Interviewer: The surface this binder covers is a short strand near the start of the target, together with the loops at its two ends and a helix that lies close by. The target is Activator of HSP90 ATPase from Actinomycetes, possibly just one domain of it, and the binder is a minibinder of 64 residues.
Target: MTNPLTLDIPAGVPWIDFTREFDAPVAAVFNAHRDPDLVRQWLGPRGYEMQIERWDFTSGGGYRYTHRHGDDVYGFRGTFHTVRENDLAVQTFEFEGAPDEVAIEFMRFVDLGDGRCRLEGRSVGRTVEGRDMMVESGMEKGMSEGYERLDELVAEAASGASSDSSTTSSAAQG
Starting design: MKKLYELKIPAKKNGKTVDMKVVGYEDEDGIEYTIKIFLKGNETEEEVEKQVLEKLEKEVEELR

Predicted complex (target, then binder):
Amino acid sequence: MTNPLTLDIPAGVPWIDFTREFDAPVAAVFNAHRDPDLVRQWLGPRGYEMQIERWDFTSGGGYRYTHRHGDDVYGFRGTFHTVRENDLAVQTFEFEGAPDEVAIEFMRFVDLGDGRCRLEGRSVGRTVEGRDMMVESGMEKGMSEGYERLDELVAEAASGASSDSSTTSSAAQG
Amino acid sequence: MKKLYELKIPAKKNGKTVDMKVVGYEDEDGIEYTIKIFLKGNETEEEVEKQVLEKLEKEVEELR
Repeated sequence: MTNPLTLDIPAGVPWIDFTREFDAPVAAVFNAHRDPDLVRQWLGPRGYEMQIERWDFTSGGGYRYTHRHGDDVYGFRGTFHTVRENDLAVQTFEFEGAPDEVAIEFMRFVDLGDGRCRLEGRSVGRTVEGRDMMVESGMEKGMSEGYERLDELVAEAASGASSDSSTTSSAAQG
Repeated sequence: MKKLYELKIPAKKNGKTVDMKVVGYEDEDGIEYTIKIFLKGNETEEEVEKQVLEKLEKEVEELR
């Protein structure tokens, strides 16, 4: 069974909508966003090494991490406005190479029953041009690669391990 | 052949803004294909899928 990433990029507005279904319970997918030890295993495009400086996945918390590819290091940071267990994460997202271009991201975790769930997200940038620059970076490939690794991660966890964990990250970073 | 992502995005064709469907695929050898088609706006989901798969088949054949 295939669960592709779906994006909708409407003309004339500064946001991107996306959905991704998982063959895993909502709690498992939420936990994979909460726990920095899990986050570093799936978040981002293949071939990048993630280093987490901070991952305080709670309302009023914040985060910073880097992705490294060869000699290139890309930094990302933001704040968590709302973290509601198994339901909602609302956060800011900033690529440090384009300072002050802050997006606000809304991610719902929807229980589909029968051990399945769906992520429903909206990333809202400052401007249509800024939104378009994110799309031009090839964000869909990096997001899809990350979510495929998340599939693998939650499939291993389904063999019965519980884990302690934190954190949502934006699917908009590439 | 595995579908990785799909998206709908405004694009220009012959000076008009229309929707474009973009679908990413990966085969068993890890080769990636990006299929782009322009939408008229009245197609069923089945019709769109058929167009995407036909174009994918052509690109796979051209690589051989």
What does the starting interface look like?

Designer: The binder's first strand, K2 to P10, does most of the work. It pairs with the target's strand, L5 to I9, through backbone hydrogen bonds made by the binder's L4, E6 and K8. Between those, the side chains of the binder's Y5, L7 and I9 rest on the target's L5, L7 and I9, and Y5 and L7 also touch E140 on the target's helix. The binder's P10 covers the target's P10 and A11. Charges frame the edge: the binder's K2 pairs with the target's E148, and the binder's E32, on its third strand, with the target's K141.

Interviewer: How are the variants judged?

Designer: Everything here is computed, not measured: the structures are models, and a change in binding means a change in how favorably a structure prediction model rates the variant's interface. Each trial is compared with the incumbent, the best design so far.

Interviewer: The first trial is P10K, at the end of the binder's first strand. What is at stake?

Designer: P10 is a compact, nonpolar residue resting on the target's P10 and A11. The predicted effect of the substitution is strongly negative, so the starting design remains the incumbent. The model finds no placement for K10 that it trusts, which leaves no new contacts to read. A likely reason is that a long, charged chain is a poor replacement for a small nonpolar one against a proline and an alanine.

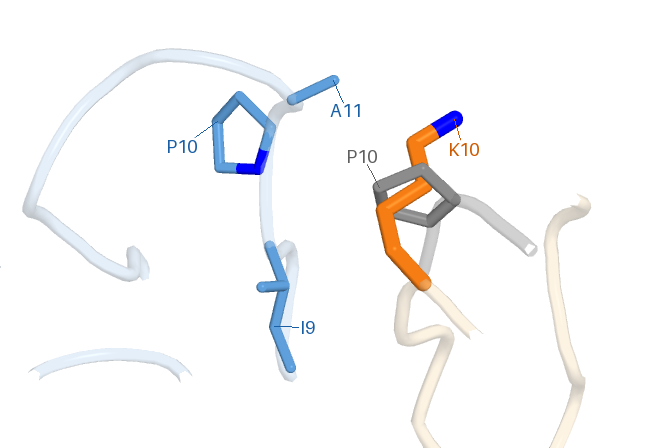
Close-up of P10K, with the old side chain in gray, the new one in orange and the target's I9, P10 and A11 in blue. The close-ups each come from a single predicted structure, whose polar contacts are dashed; the text counts only contacts that most of the models share.

Interviewer: Next door is I9V, which only trims the side chain. What does I9 do?

Designer: The binder's I9 sits against the target's own I9, one nonpolar side chain on another. For I9V the predicted effect is negative, and the incumbent stays. The modelled position of V9 is too uncertain to interpret. V is shorter than I, so it probably covers less of the target's I9.

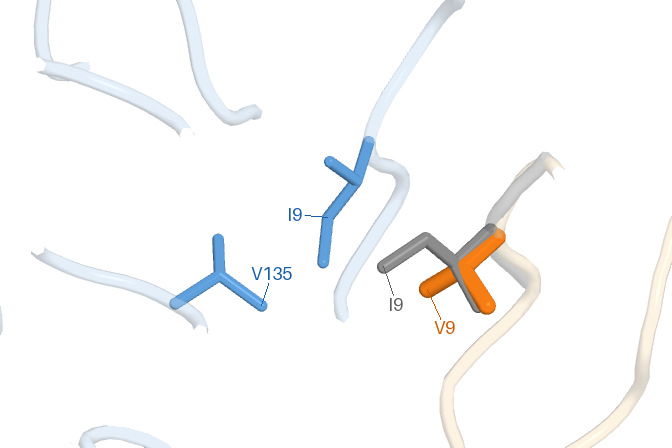
Close-up of I9V, the variant laid onto the earlier design's pose, with the target's I9 and V135.

Interviewer: Then E6D, which keeps the charge and shortens the chain by one carbon.

Designer: E6 is in the middle of the paired strands. Its backbone bonds to the target's L5 and L7, and its side chain lies against the target's T6. The predicted effect is negative, so E6 is kept. No dependable contacts come with D6. Since the charge is unchanged, the shorter reach toward T6 is the likelier cause.

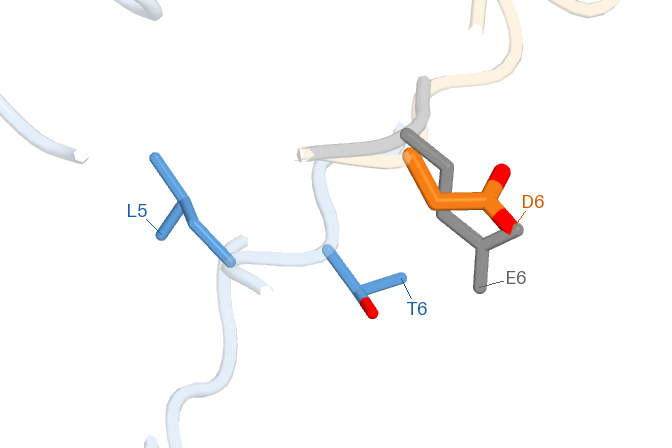
Close-up of E6D, with the target's L5 and T6.

Interviewer: L7Y puts a larger aromatic ring in the strand's center. What does L7 touch?

Designer: The binder's L7 packs against the target's L7 and the helix residue E140. Here the predicted effect is strongly negative, and the substitution is dropped. The model cannot place Y7 with confidence. The ring is bulkier than L and carries a polar hydroxyl, and I infer that this spot between strand and helix has little room for it.

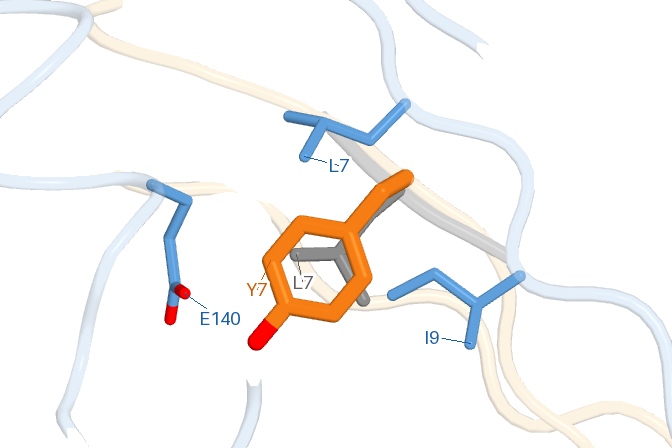
Close-up of L7Y, the variant laid onto the earlier design's pose, with the target's L7, I9 and E140.

Interviewer: The next trial, M20E, moves to the binder's second strand.

Designer: M20 makes no lasting contact with the target, so nothing at the interface is directly at risk. The predicted effect is strongly positive, and M20E becomes part of the incumbent. E20 doesn't touch the target either; the only new contact is the binder's P10 reaching the target's I9. That seems too little to account for so large a gain. Any benefit of trading a nonpolar residue for a charged one here is presumably indirect, through the binder itself.

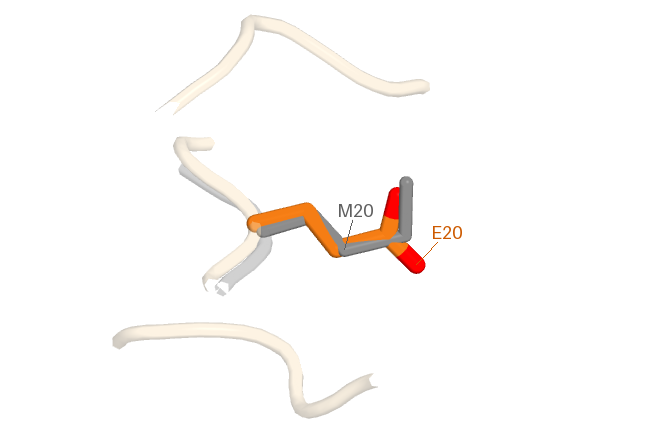
Close-up of M20E, where no target residue is close enough to be drawn.

Interviewer: G24I is on the same strand. Does G24 meet the target?

Designer: No, it has no steady contact there. The predicted effect is neutral, and the incumbent keeps G24. I24 stays clear of the target as well. Elsewhere, the binder's Y5 now also touches the target's K141, and E6 gains a hydrogen bond to T6, yet neither shifts the overall prediction.

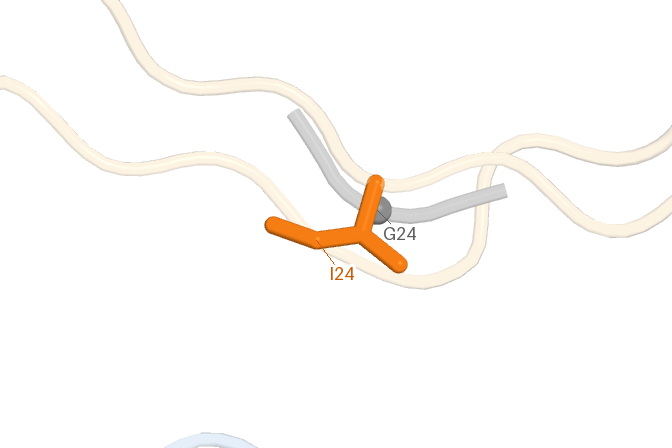
Close-up of G24I, where no target residue is close enough to be drawn.

Interviewer: Now two substitutions at once, Y5G+K8D. What do those residues hold?

Designer: Y5 lies across the target's L5, E140 and S144. K8 bonds through its backbone to the target's L7 and I9. Together the changes have a strongly negative predicted effect, and neither is carried forward. The model offers no reliable position for G5 or D8. Losing the whole aromatic side chain at Y5 plausibly costs a good deal of packing, but the trial can't separate that from the reversed charge at K8.

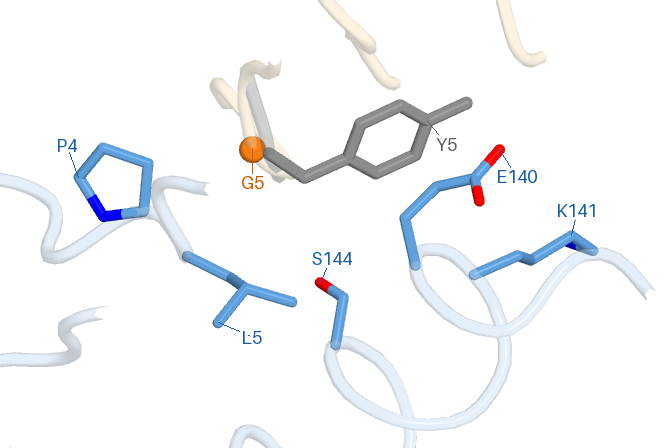
Close-up of Y5G, the variant laid onto the earlier design's pose, with the target's P4, L5, E140, K141 and S144.

Interviewer: E32R reverses a charge on the third strand. Who are its neighbors?

Designer: E32 forms a salt bridge with the target's K141, although the target's E145, of like charge, is also near. The predicted effect is strongly negative, so E32 stays. R32 pairs with the target's E148 instead and comes close to the target's R46, which has the same charge. Meanwhile the binder's K2 loses its own bridge to E148, and Y5 picks up K141. It looks as if the new salt bridge comes at the expense of two old ones.

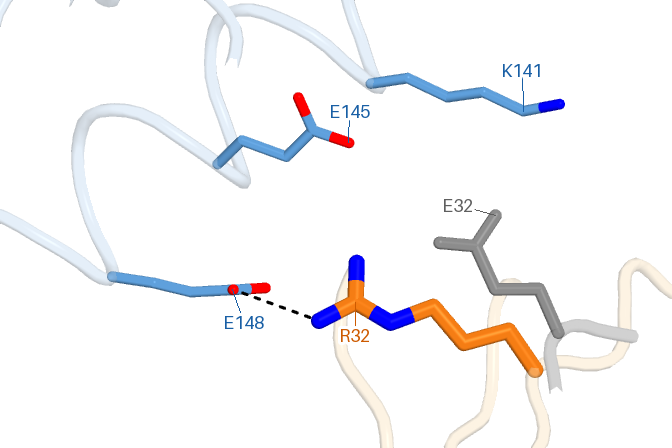
Close-up of E32R, with the target's K141, E145 and E148.

Interviewer: Another pair follows: E6M+P10Y.

Designer: E6 still has its backbone bonds to the target's L5 and L7 and its contact with T6, while P10 covers the target's I9, P10 and A11. The pair is rejected, with a strongly negative predicted effect. Neither new side chain gets a trustworthy placement. M6 gives up the polar group facing T6, and Y10 is far larger than P; either could be to blame, and this trial doesn't say which.

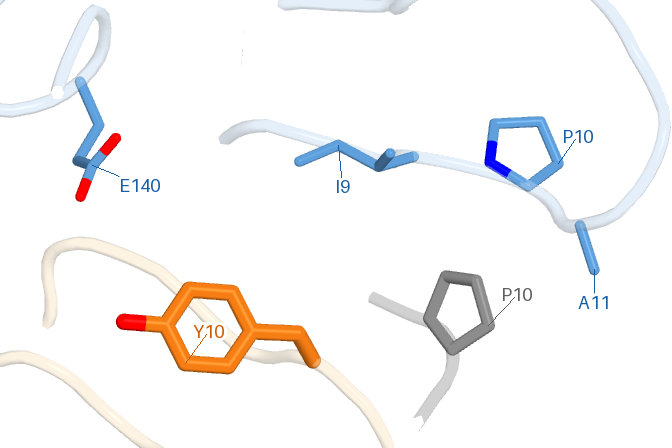
Close-up of P10Y, the variant laid onto the earlier design's pose, with the target's I9, P10, A11 and E140.

Interviewer: L4K+E6Q changes two neighbors on the paired strand. What does L4 contribute?

Designer: L4 uses its backbone to bond to the target's L5 and S144, and E6 has the same roles as before. The predicted effect is positive, and both substitutions join the incumbent. All the backbone bonds survive. K4 adds a salt bridge with the target's E148, and Q6 adds a hydrogen bond to T6 while still resting on it. Opposite charges at E148 offer a natural explanation, but the two changes arrive together and the credit can't be divided.

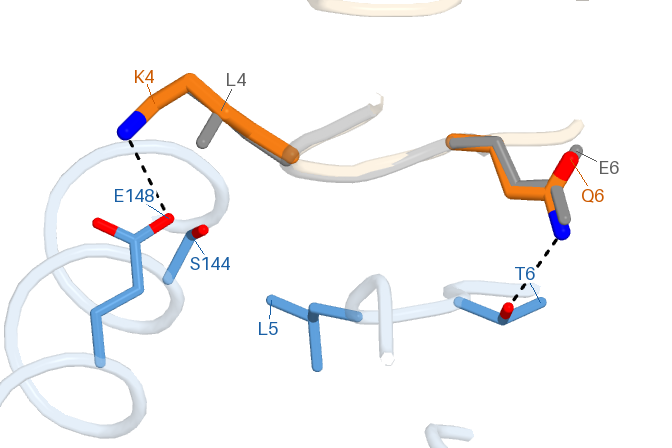
Close-up of L4K+E6Q, with the target's L5, T6, S144 and E148.

Interviewer: Back to the strand's far end with I9M+P10V.

Designer: In the incumbent, the binder's I9 packs against the target's I9, and the binder's P10 against the target's I9, P10 and A11. This combination has a strongly negative predicted effect, and it goes no further. M9 makes only slight contact with the target's I9, and V10 keeps A11 alone. The thinner nonpolar cover fits the result, though the share of each substitution remains unknown.

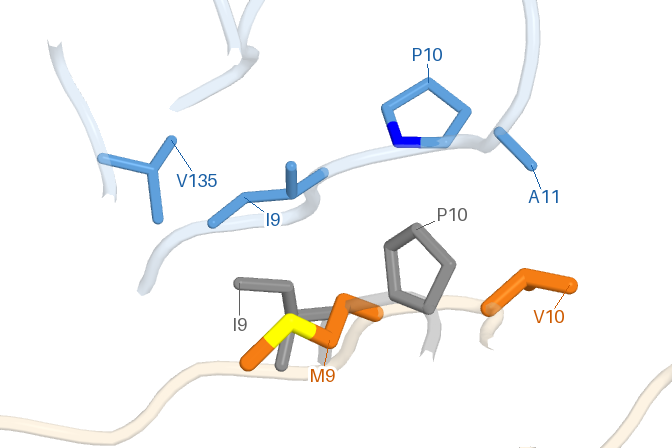
Close-up of I9M+P10V, with the target's I9, P10, A11 and V135.

Interviewer: Q6H tests the newly adopted Q6 against an aromatic, polar side chain.

Designer: Q6 has its backbone bonds to the target's L5 and L7, plus a hydrogen bond to T6 and packing on it. The predicted effect is negative, and Q6 remains. Oddly, H6 keeps every one of those contacts and also touches the target's P4. The contacts therefore don't explain the loss.

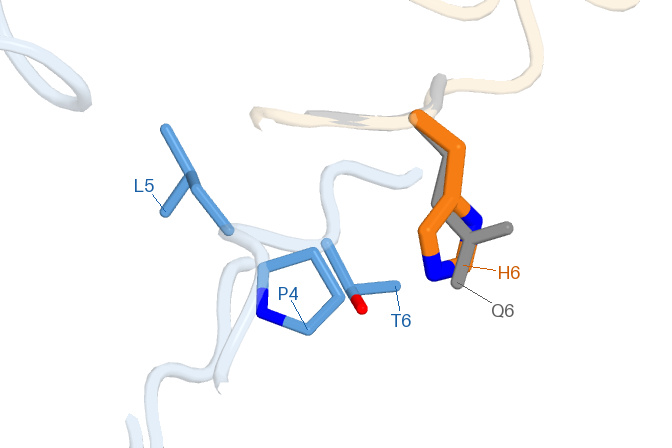
Close-up of Q6H, with the target's P4, L5 and T6.

Interviewer: K4R+Y5F makes two conservative changes side by side.

Designer: K4 bridges to the target's E148 and has its backbone bonds to L5 and S144. Y5 covers the target's L5, E140 and S144. The predicted effect is neutral, so the incumbent is unchanged. R4 retains the bridge and the backbone bonds, though it comes near the like-charged R46 and K141 of the target. F5 holds on to L5 and E140 but not S144. Positive charge at one position and an aromatic ring at the other may be what counts, unless a gain and a loss cancel out.

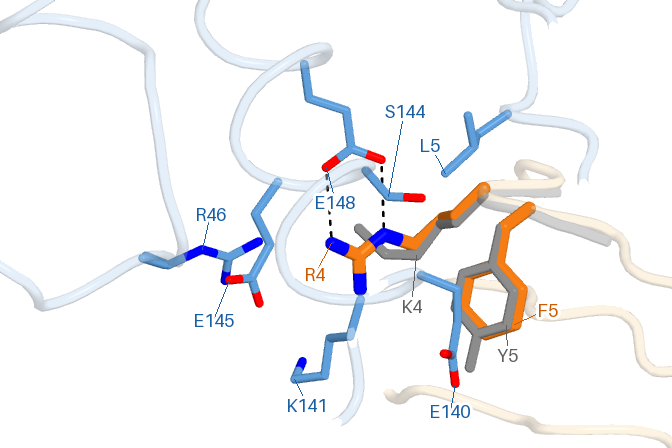
Close-up of K4R+Y5F, with the target's L5, R46, E140, K141, S144, E145 and E148.

Interviewer: K2N removes a charge near the start of the strand.

Designer: K2 touches the target's T2 and shares a salt bridge with E148. Replacing it has a neutral predicted effect, and K2 is kept. N2 only grazes T2, and its bridge to E148 is gone. The binder's K4 also pairs with E148, which may be why the loss costs so little.

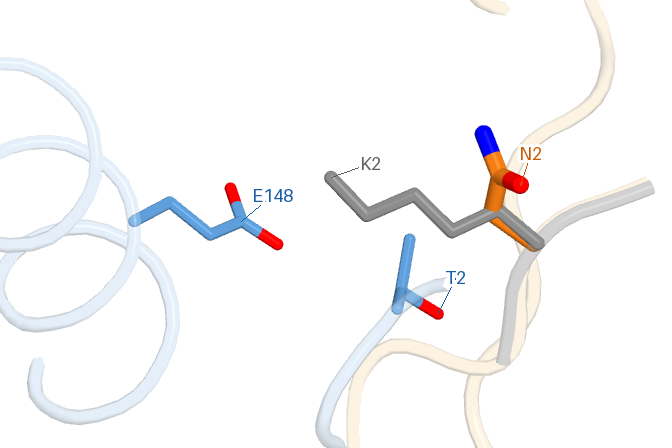
Close-up of K2N, with the target's T2 and E148.

Interviewer: I9K places a charged residue where the binder's I9 meets the target's I9.

Designer: That contact, nonpolar on both sides, is the only one I9 makes. The predicted effect is positive, and K9 enters the incumbent. K9 still packs against the target's I9. The carbon chain of K is long enough to cover a nonpolar neighbor while its charged end stays in water, which could suit a partly exposed position. No new contact appears, so the source of the gain is uncertain.

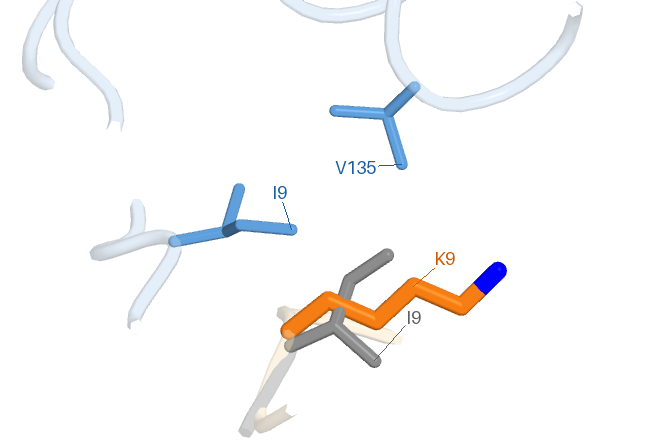
Close-up of I9K, with the target's I9 and V135.

Interviewer: K8R is a swap of one positive residue for another.

Designer: K8 contributes backbone hydrogen bonds to the target's L7 and I9, and its side chain has no listed partner. The predicted effect is neutral, and K8 stays. R8 makes the same two backbone bonds, as expected when charge is preserved and the side chain isn't engaged.

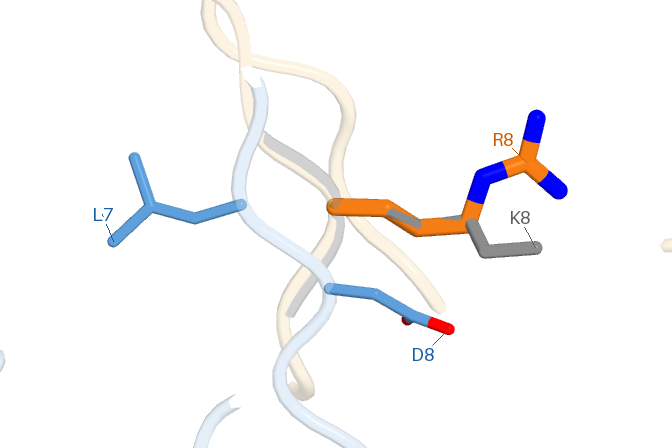
Close-up of K8R, with the target's L7 and D8.

Interviewer: R64Q is at the very end of the binder. Does R64 reach the target?

Designer: It has no steady contact with it. The predicted effect is neutral, and R64 is retained. Q64 doesn't meet the target either, so the lack of a response is unsurprising.

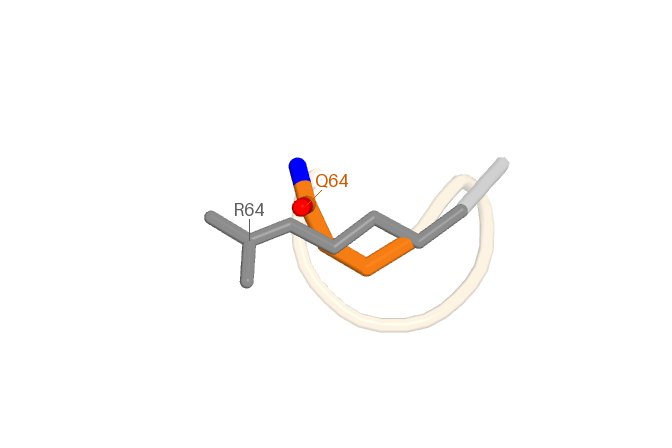
Close-up of R64Q, where no target residue is close enough to be drawn.

Interviewer: P10Y returns, this time without a partner.

Designer: In the current incumbent, P10 rests on the target's I9 and A11. On its own the substitution has a negative predicted effect, and P10 stays. Y10 still touches A11 and finds D132 on the target, with packing and a hydrogen bond, but it no longer covers I9. The new polar contact apparently doesn't make up for the compact nonpolar fit of P.

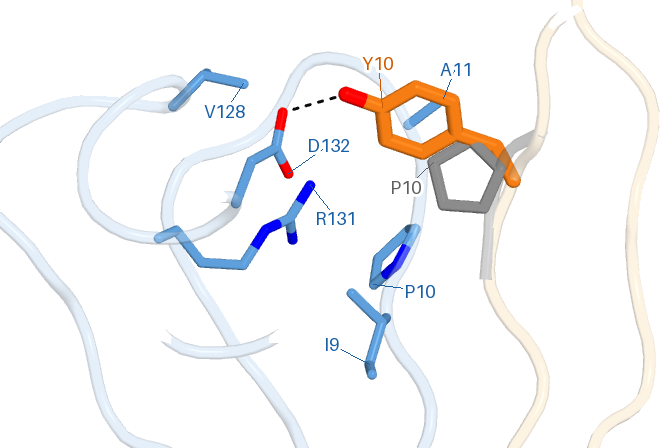
Close-up of P10Y, with the target's I9, P10, A11, V128, R131 and D132.

Interviewer: And K3E+L7W?

Designer: K3 lies on the target's P4, and the binder's L7 on the target's L7, I9 and E140. The predicted effect is strongly negative, and both substitutions are set aside. E3 and W7 touch the same target residues as their predecessors, but the binder's Q6 loses its hydrogen bond to T6. W is much bulkier than L and may disturb its surroundings, though the charge reversal at K3 could contribute too.

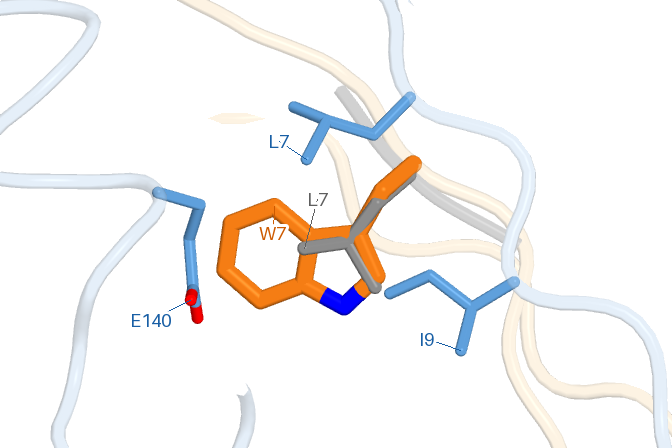
Close-up of L7W, with the target's L7, I9 and E140.

Interviewer: That is the last trial. Which design comes out on top?

Designer: The incumbent after I9K, which combines M20E, L4K, E6Q and I9K. Against the starting design, its predicted effect is strongly positive, and its interface is modelled with confidence.
Final design: MKKKYQLKKPAKKNGKTVDEKVVGYEDEDGIEYTIKIFLKGNETEEEVEKQVLEKLEKEVEELR

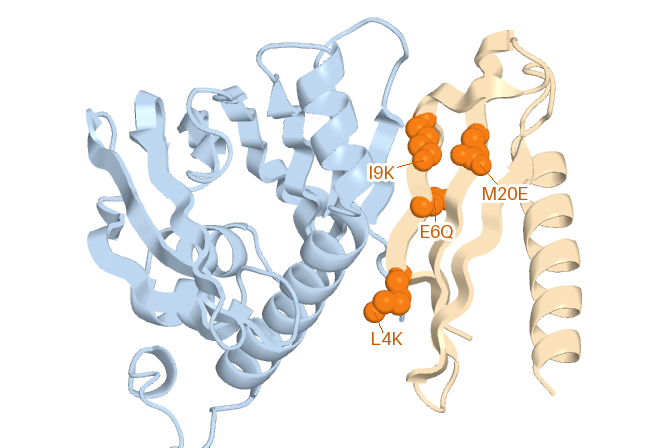
The whole final complex, with the target in pale blue, the binder in pale orange and the side chains that differ from the start as orange spheres.

Interviewer: So what does this target want from a binder?

Designer: A strand that pairs with the target's L5 to I9. The binder's positions 4, 6 and 8 carry that backbone pairing, and their side chains tune it. The predictions favor K at position 4, near the target's E148, with R apparently tolerated. At 6 they favor Q, a polar side chain that reaches T6; D and H are both predicted to be worse, and M fails in a pair. At 8, K and R are equivalent, while D appears only in a failed pair.

Interviewer: And the side chains that pack?

Designer: Position 5 suits an aromatic residue: Y and probably F serve, while G fails alongside another change. Position 7 favors L, since Y is strongly unfavorable alone and W is too in a pair. Position 9 needs length, and K does better there than I, whereas V is worse and M fails in company. Position 10 favors P. K and Y each lose on their own, and V loses in a pair.

Interviewer: What about charge, and the residues away from the target?

Designer: The predictions favor keeping E32 opposite the target's K141. Positive charge suits the side facing E148, although K2 itself looks dispensable once K4 is present. Away from the interface, G24I and R64Q change nothing, yet M20E brings a large predicted gain, so positions without contacts still deserve testing. The things to avoid are bulk at 7, replacements for P10 and a reversed charge at 32. Whether any of these designs truly binds remains unknown until it is measured.